# Fitting a nanobody to the loops of a DUF192 protein

A site made mostly of loops, with hydrophobic side chains interspersed among lysines, poses a mixed chemical problem. A binder must cover nonpolar surface while leaving charged groups and exposed backbone with either water or a suitable partner. The target here is a DUF192 domain-containing protein from an unclassified Mycoplasma, and the binder is a nanobody. Every structure and outcome below is a prediction, and none rests on a binding measurement.

The target sequence, which may be one domain of the protein: MYLIYKNNKLKIYEYKTFFKKLFGLMNKKNISYGIRINNCNSIHTFFMKENIDICITDKTNNIIYLKENLSKNKVILPIKKGKYVYEFPINTISKYNLKLNDKIKVTE

The starting nanobody: QVQLQESGGGLVMTGGSLRLSCAVSGRTSSVKAMAWFRQAPGKEREFVSGMLVIDGFTYSADSVKDRFTISRDKTKNTVYLQMNSLKPEDTAVYYCAAVARSPDGSPMREELYDYWGQGTQVTVSS

Co-folded model of the target and the binder:
Amino acid sequence: MYLIYKNNKLKIYEYKTFFKKLFGLMNKKNISYGIRINNCNSIHTFFMKENIDICITDKTNNIIYLKENLSKNKVILPIKKGKYVYEFPINTISKYNLKLNDKIKVTE
Amino acid sequence: QVQLQESGGGLVMTGGSLRLSCAVSGRTSSVKAMAWFRQAPGKEREFVSGMLVIDGFTYSADSVKDRFTISRDKTKNTVYLQMNSLKPEDTAVYYCAAVARSPDGSPMREELYDYWGQGTQVTVSS
Repeated sequence: MYLIYKNNKLKIYEYKTFFKKLFGLMNKKNISYGIRINNCNSIHTFFMKENIDICITDKTNNIIYLKENLSKNKVILPIKKGKYVYEFPINTISKYNLKLNDKIKVTE
Repeated sequence: QVQLQESGGGLVMTGGSLRLSCAVSGRTSSVKAMAWFRQAPGKEREFVSGMLVIDGFTYSADSVKDRFTISRDKTKNTVYLQMNSLKPEDTAVYYCAAVARSPDGSPMREELYDYWGQGTQVTVSS
């Protein structure tokens, strides 16, 4: 799965279960890819090594929550209608022009 | 629309234990996180221990993490703070707090919390 904007693309890996979701990007450094956590509408950053960008979408990939440069020791509490949590390297939201109420442009 | 009522405070000797209770009522299904804060005389209110409702993840201030344990009884809508090995510096008014409206923030800071109890006094004597 790839996030696409103009001549840019970012590899996204899918995570299916909540327990595997807890350690998405939070235990990793120098990440050049994103992850999507399915069936998820909240996260915390207590184990985080580097700041990240967060995008939460509904079931049809409409963007309902965005947070740039999220630091450690934070929470995003369950977002109503949230279905997919995307964890990205910092500056992905700006580089890929992600906006609230837009559909996130991902391809297989 | 969430009400919180603390109980279990009192006078206890150094090295002793207390368990504080926080009864949660009202729109209890809207509560997303719970925490305990405390305020000693002449000091700012500080974070003690907290819990995320969705998965039961707990987090505590470094000063208490080996001695205090937050827990929850879902059937009674009650949150507990088990305080062991109490010290005179633990003397404070202890407040229960809840998040129901805020979408995100710093769970160790009081600004995240929408609802507060009235507080219960804990006094640790020598």

Residues are numbered sequentially along each chain, without an antibody numbering scheme. Each candidate carries one or two replacements in the nanobody and is compared with the parent sequence, the best design up to that point.

## CDR3 along the target's V75 to K80 stretch

The first candidate is P103V/P107E. In the starting nanobody, P103 makes a backbone-to-backbone hydrogen bond with the target's L77, and P107 rests against the target's F46, K74 and V75. The pair is predicted to be strongly deleterious. The model finds no reliable bound arrangement, so there are no new contacts to read. Removing two prolines may alter the loop's shape, and glutamate may suit a largely nonpolar spot poorly, but the effects cannot be separated.

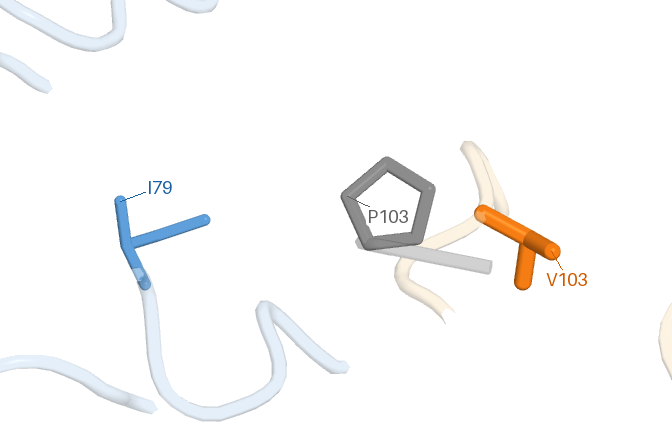
P103V near the target's I79, with the variant laid onto the earlier design's pose; the old side chain is gray, the new one orange and the target's residues blue. Here and below, any dashes link polar atoms that lie close in one sampled model; only those that persist from model to model count as bonds in the text.

P103G changes only the proline whose backbone bonds to the target's L77. This replacement is predicted to be beneficial, and the candidate becomes the parent sequence. Glycine keeps the hydrogen bond, while the binder's K32 gains contact with the target's P78 and the binder's M108 with the target's F46. With no side chain and more backbone freedom, glycine probably lets the loop settle more closely.

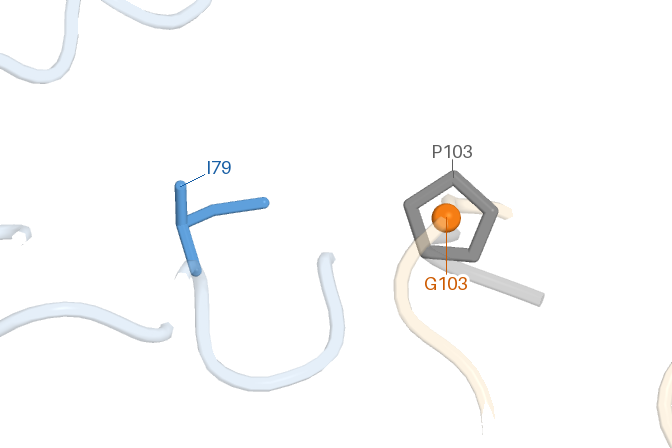
P103G, with the target's I79.

Next door, S102E replaces a serine that hydrogen-bonds to the backbone of the target's P78. The candidate is more likely to bind, by the model, and E102 is carried forward. The glutamate lies against the target's I79 and hydrogen-bonds to the backbone of K80. Its length seems useful twice over, since the methylene groups can cover nonpolar surface while the carboxylate reaches a more distant partner.

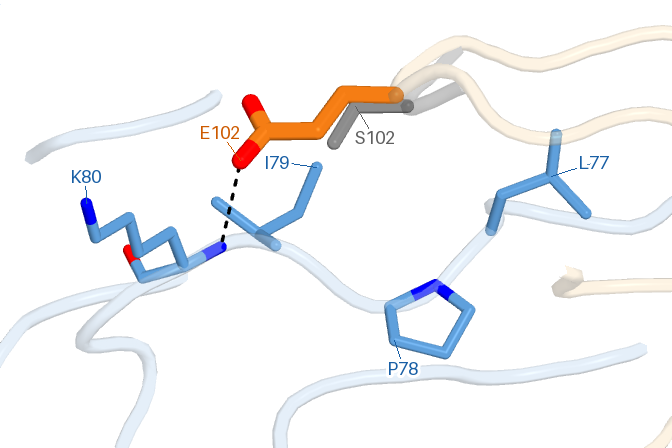
S102E, with the target's L77, P78, I79 and K80.

L112M alters a CDR3 leucine that only grazes the target's V75 and L77. The change is computed to be favorable and joins the parent sequence. Methionine makes fuller contact with V75, plausibly because its unbranched chain reaches farther. Elsewhere the binder's R101 meets the target's L77 and S106 hydrogen-bonds to the target's K74. The binder's D104 gains a backbone hydrogen bond with the target's Y65 but leaves I76, so the benefit may be spread across the loop.

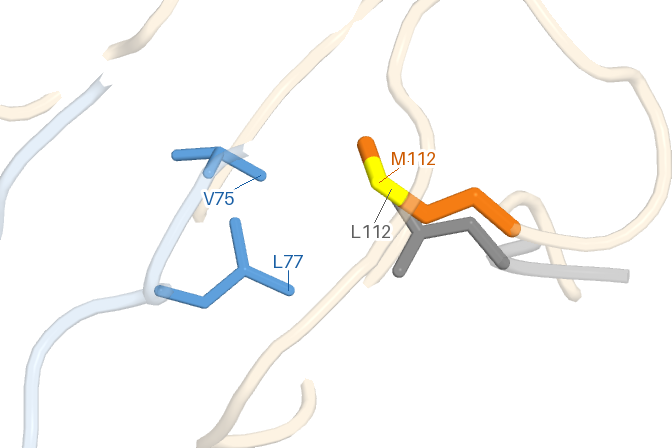
L112M, with the target's V75 and L77.

## CDR2 and the aromatic patch

F57M replaces a CDR2 phenylalanine that sits against the target's H44, F46 and F47. By the model, this candidate is less likely to bind, and F57 stays. Methionine touches the same residues, so the identity of the partners does not explain the loss. A flat, rigid ring probably fits these aromatic neighbors better than a flexible chain does.

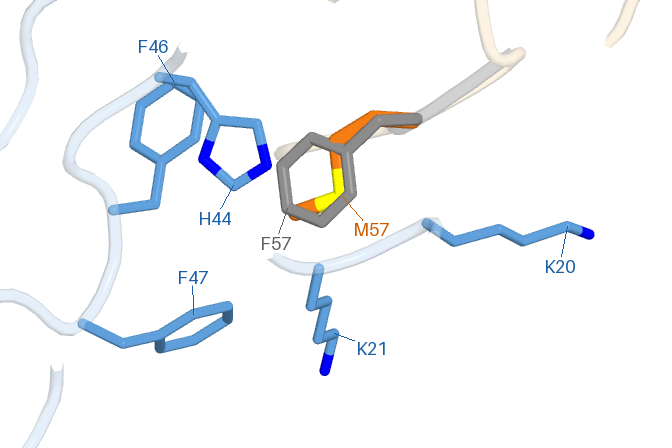
F57M, with target residues including H44, F46 and F47.

## The middle of CDR3 and its surroundings

S106D puts an acid in place of the serine that hydrogen-bonds to the target's K74. The replacement is predicted to be neutral and is not kept. Aspartate lies against K74 and forms a salt bridge with it. At a protein surface, such a bridge may do little more than repay the cost of taking water away from both charges.

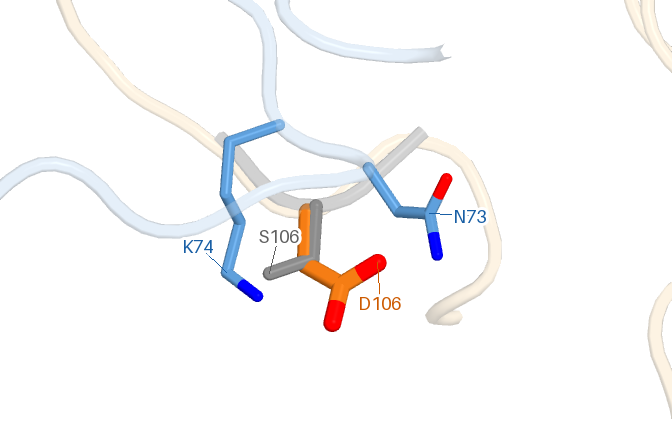
S106D, with the target's N73 and K74.

G103F adds an aromatic ring to the residue whose backbone pairs with the target's L77. The result is computed to be strongly unfavorable, and glycine remains. The hydrogen bond survives, the ring touches L77, and the binder's D104 and M112 pick up the target's I76 and L77, respectively. However, the binder's R101 loses L77, E102 no longer lies against the target's K80, and D104 loses its backbone bond with the target's Y65. The ring appears to make room for itself at its neighbors' expense.

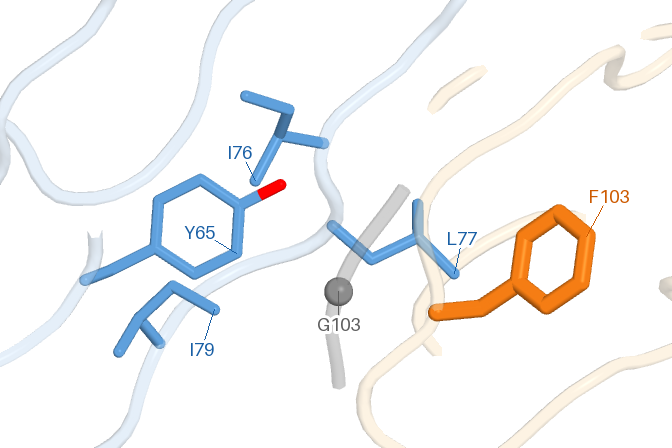
G103F, with the target's Y65, I76, L77 and I79.

D104F/S106E changes two polar residues. The binder's D104 hydrogen-bonds to the target's Y65 and forms a salt bridge with K67, while S106 hydrogen-bonds to the target's K74. Together the replacements are predicted to be beneficial, and both enter the parent sequence. F104 gives up the salt bridge but keeps the backbone bond with Y65 and nestles among the target's K67, L70, K74 and I76. E106 forms a salt bridge with K74. Lysine has a long hydrocarbon stem, so these residues can plausibly offer a ring a nonpolar bed, although this candidate alone cannot divide the credit.

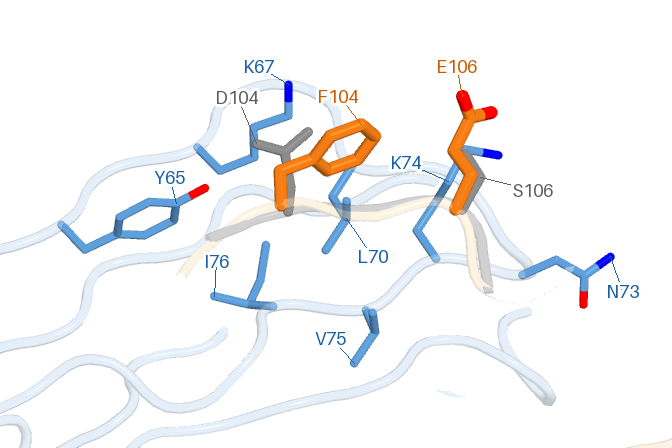
D104F/S106E, with target residues including Y65, K67, L70, K74 and I76.

## Around the target's V75 and L77

L52F enlarges a CDR2 leucine in contact with the target's H44 and V75. The model rates the candidate about as likely to bind as the parent sequence, which keeps L52. Phenylalanine retains both partners and also reaches the target's F46. The position seems to have room for a ring without needing one.

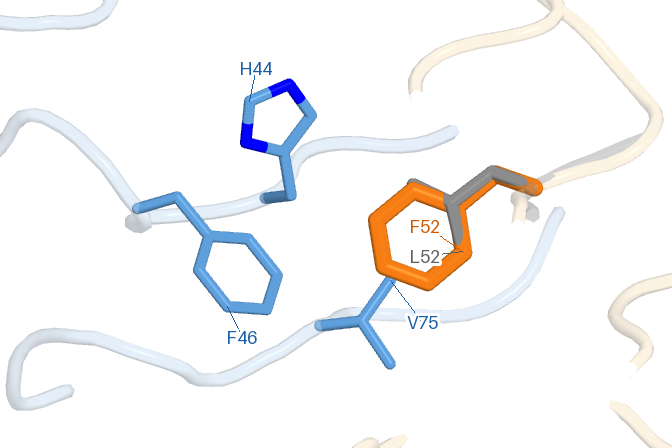
L52F, with the target's H44, F46 and V75.

G103S gives a small polar side chain to the glycine that bonds with the backbone of the target's L77. This is predicted to be strongly deleterious, so G103 stays. No dependable pose emerges, leaving no contacts to interpret. Since serine and phenylalanine both fare badly and glycine improves on proline, the loop may prefer a close approach or a backbone shape that glycine reaches most easily.

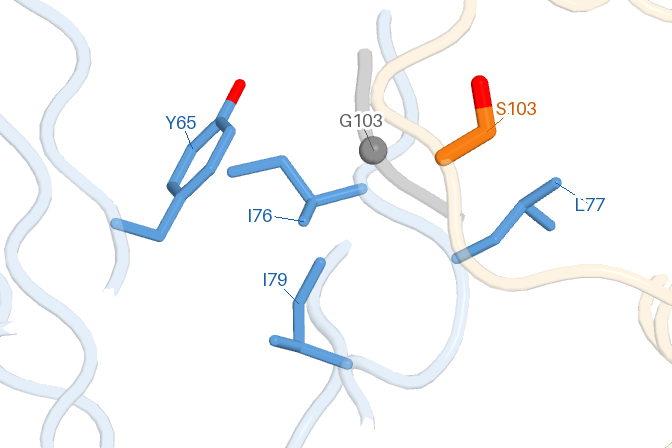
G103S, with the target's Y65, I76, L77 and I79.

In CDR1, K32N shortens and neutralizes a lysine that touches the target's P78. Its computed effect is neutral, and the parent sequence is unchanged. Asparagine contacts both L77 and P78 of the target, which suggests that neither the length nor the charge of lysine matters much here.

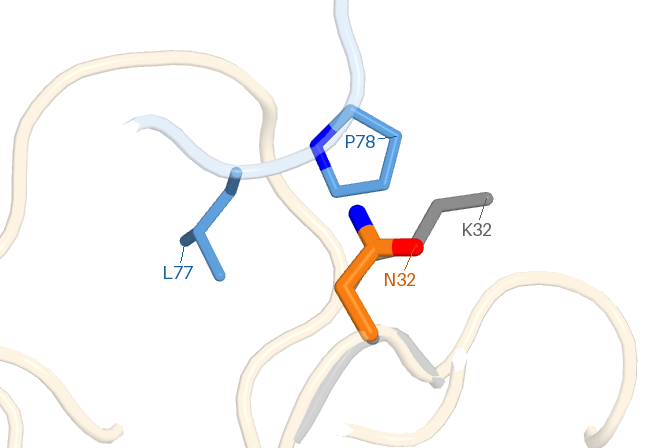
K32N, with the target's L77 and P78.

## Side chains on either side of the binder's G103

E102D/F104D places aspartate at two positions. The binder's E102 lies along the target's I79 and K80 and bonds to the K80 backbone. F104 sits among the target's K67, L70, K74 and I76, with a backbone bond to Y65. This candidate is much less likely to bind, by the model, and is set aside. D102 retains only I79, and D104 only forms a salt bridge with K67. Shorter reach and lost nonpolar contact could both contribute.

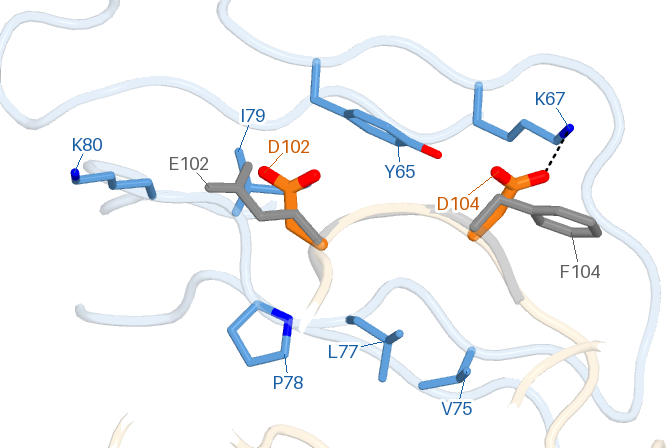
E102D/F104D, with target residues including Y65, K67, I79 and K80.

F57Q/F104W replaces the binder ring facing the target's H44, F46 and F47, along with the one lodged among K67, L70, K74 and I76. The combination is computed to be strongly unfavorable, and both phenylalanines remain. Glutamine keeps the same neighbors, while tryptophan loses L70 but holds the other contacts. Loss of the ring at 57 would fit the F57M result, yet tryptophan may also be too bulky, and neither can be singled out.

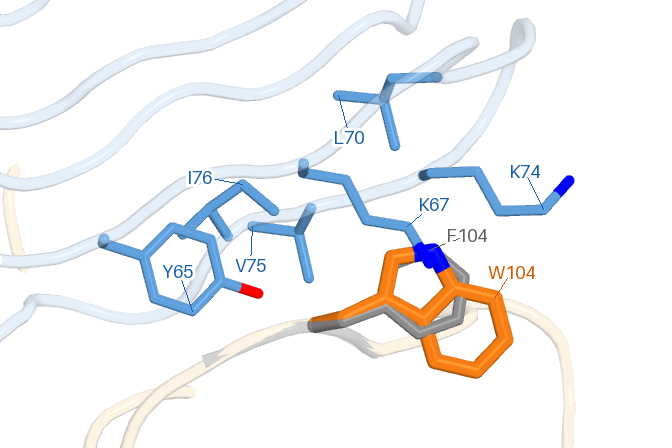
F104W, with target residues including Y65, K67, L70, K74 and I76.

## The binder's face against L77 and P78

V99M lengthens a CDR3 valine that rests on the target's L77. The model predicts a strongly deleterious effect, and V99 is retained. Although larger, methionine only brushes L77. The binder's R101 also loses L77, its K32 loses the target's P78, and its I54 loses the target's S42. A compact, branched residue may be what lets these surrounding loops sit properly.

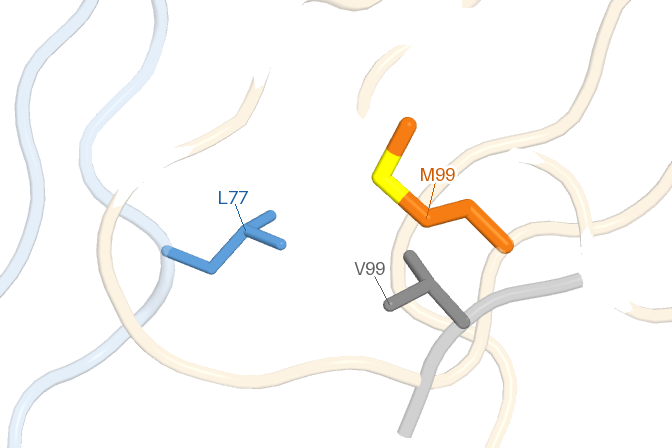
V99M, with the target's L77.

E102S/G103S replaces the glutamate that contacts the target's I79 and K80 and the glycine paired with the target's L77. It is computed to be strongly unfavorable and is not adopted. S102 bonds to the backbone of the target's P78, and S103 keeps the L77 bond, but the binder's R101 and F104 lose the target's L77 and I76, respectively. Each serine has already compared poorly on its own, so both probably contribute.

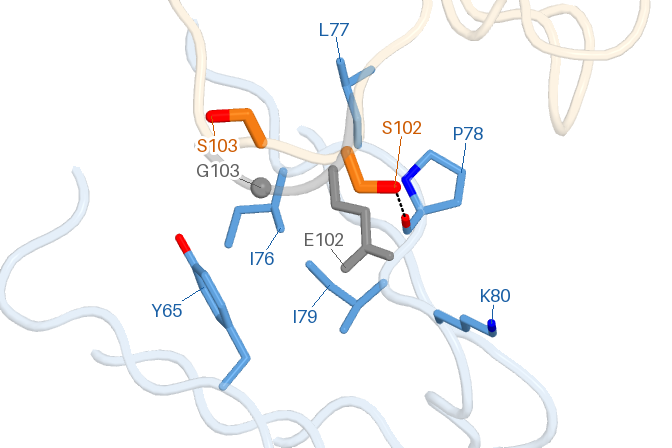
E102S/G103S, with target residues including I76, L77, P78, I79 and K80.

K32F puts a ring in place of the CDR1 lysine beside the target's P78. The prediction is neutral, so K32 stays. Phenylalanine touches the target's L77 and P78, while the binder's I54 loses the target's S42 and P78, and these shifts may cancel. With lysine, asparagine and phenylalanine all faring alike, position 32 appears permissive.

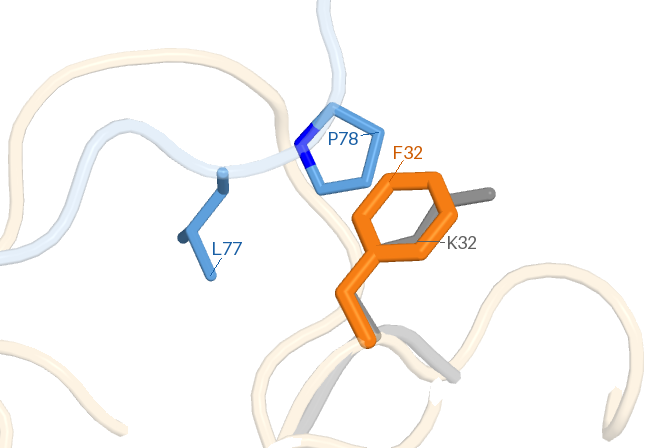
K32F, with the target's L77 and P78.

## The tip of CDR3

F104Y adds a hydroxyl to the ring that lies among the target's K67, L70, K74 and I76. By the model, binding is about equally likely, and F104 remains. Tyrosine preserves those contacts and the backbone bond with the target's Y65. Its hydroxyl finds no new partner, so the shared ring probably does the work.

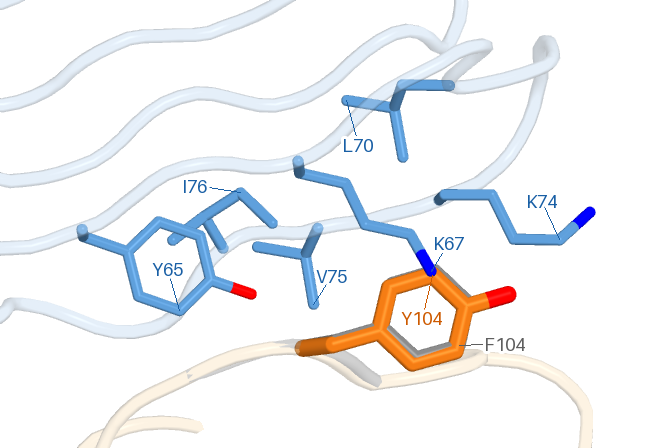
F104Y, with target residues including Y65, K67, L70, K74 and I76.

F104D restores the starting aspartate in that same nook between the target's K67, L70, K74 and I76, this time as a single replacement. It is predicted to be deleterious and is not carried forward. Aspartate hydrogen-bonds to the target's Y65 and forms a salt bridge with K67, but gives up the ring's nonpolar contacts. This isolates position 104 and suggests that covering the surface is worth more than pairing the charge. The loss is also smaller than for E102D/F104D, implying that shortening E102 carries its own cost.

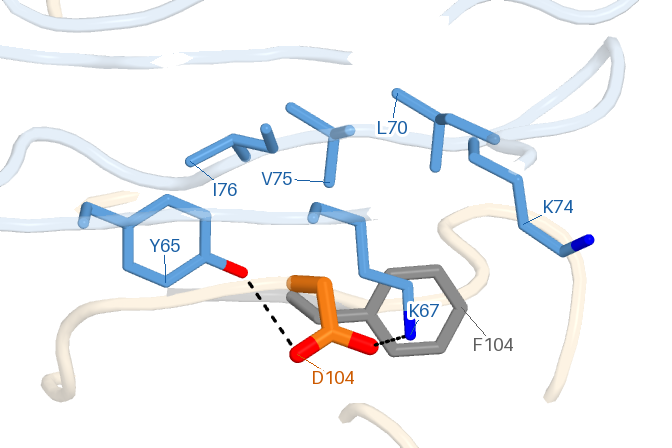
F104D, with target residues including Y65, K67, L70, K74 and I76.

G105R places a long, positive side chain on the glycine that makes a backbone-to-backbone hydrogen bond with the target's V75. The candidate is much less likely to bind, by the model, and G105 stays. The bond persists, and both the arginine and the binder's M112 touch the target's L77. Meanwhile the binder's R101, E102 and F104 lose their side-chain packing against the target's L77, K80 and I76, respectively. Crowding is a likely cause, though added positive charge near a lysine-rich site may also count.

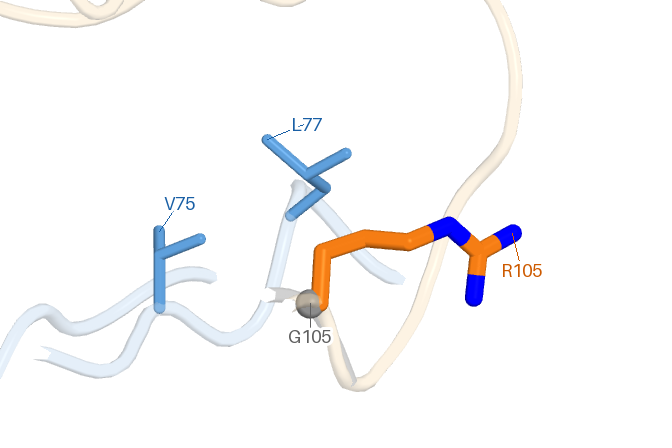
G105R, with the target's V75 and L77.

## The whole interface

The best design overall carries S102E/P103G/D104F/S106E/L112M. It is predicted to be far more likely to bind than the starting nanobody, and its modelled interface is confident.

Its sequence: QVQLQESGGGLVMTGGSLRLSCAVSGRTSSVKAMAWFRQAPGKEREFVSGMLVIDGFTYSADSVKDRFTISRDKTKNTVYLQMNSLKPEDTAVYYCAAVAREGFGEPMREEMYDYWGQGTQVTVSS

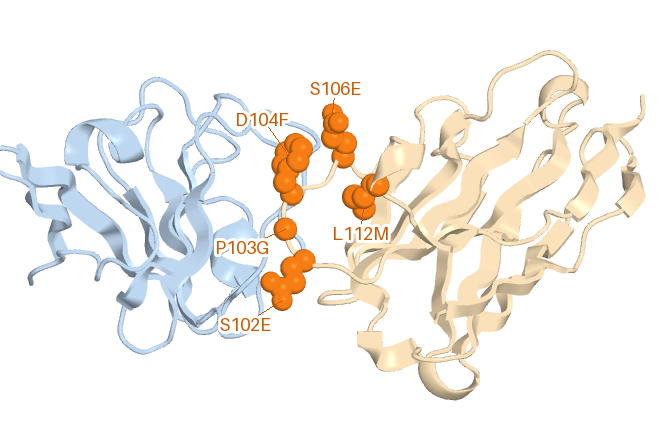
The whole final complex, with the target pale blue, the binder pale orange and the side chains that differ from the start as orange spheres.

The predictions favor a CDR3 that runs closely along the target's backbone, with glycines at binder positions 103 and 105 hydrogen-bonded to the target's L77 and V75. Between them, position 104 does best with phenylalanine or tyrosine against the target's L70, I76 and the stems of K67 and K74. Glutamate is preferred at 102, where it reaches the target's I79 and the K80 backbone. An acid at 106 pairs with the target's K74, though no separate benefit is established.

Around this loop, the model favors compact valine at 99 against the target's L77, methionine at 112 against V75, and phenylalanine at 57 against H44, F46 and F47. The binder's Y59, P107 and M108 also cover the target's F46, but none is tested alone. Position 32 accepts varied chemistry, and 52 takes leucine or phenylalanine. The predictions argue against adding side chains at 103 or 105, lengthening 99, shortening 102, or giving up the rings at 57 and 104, even in exchange for a salt bridge at 104.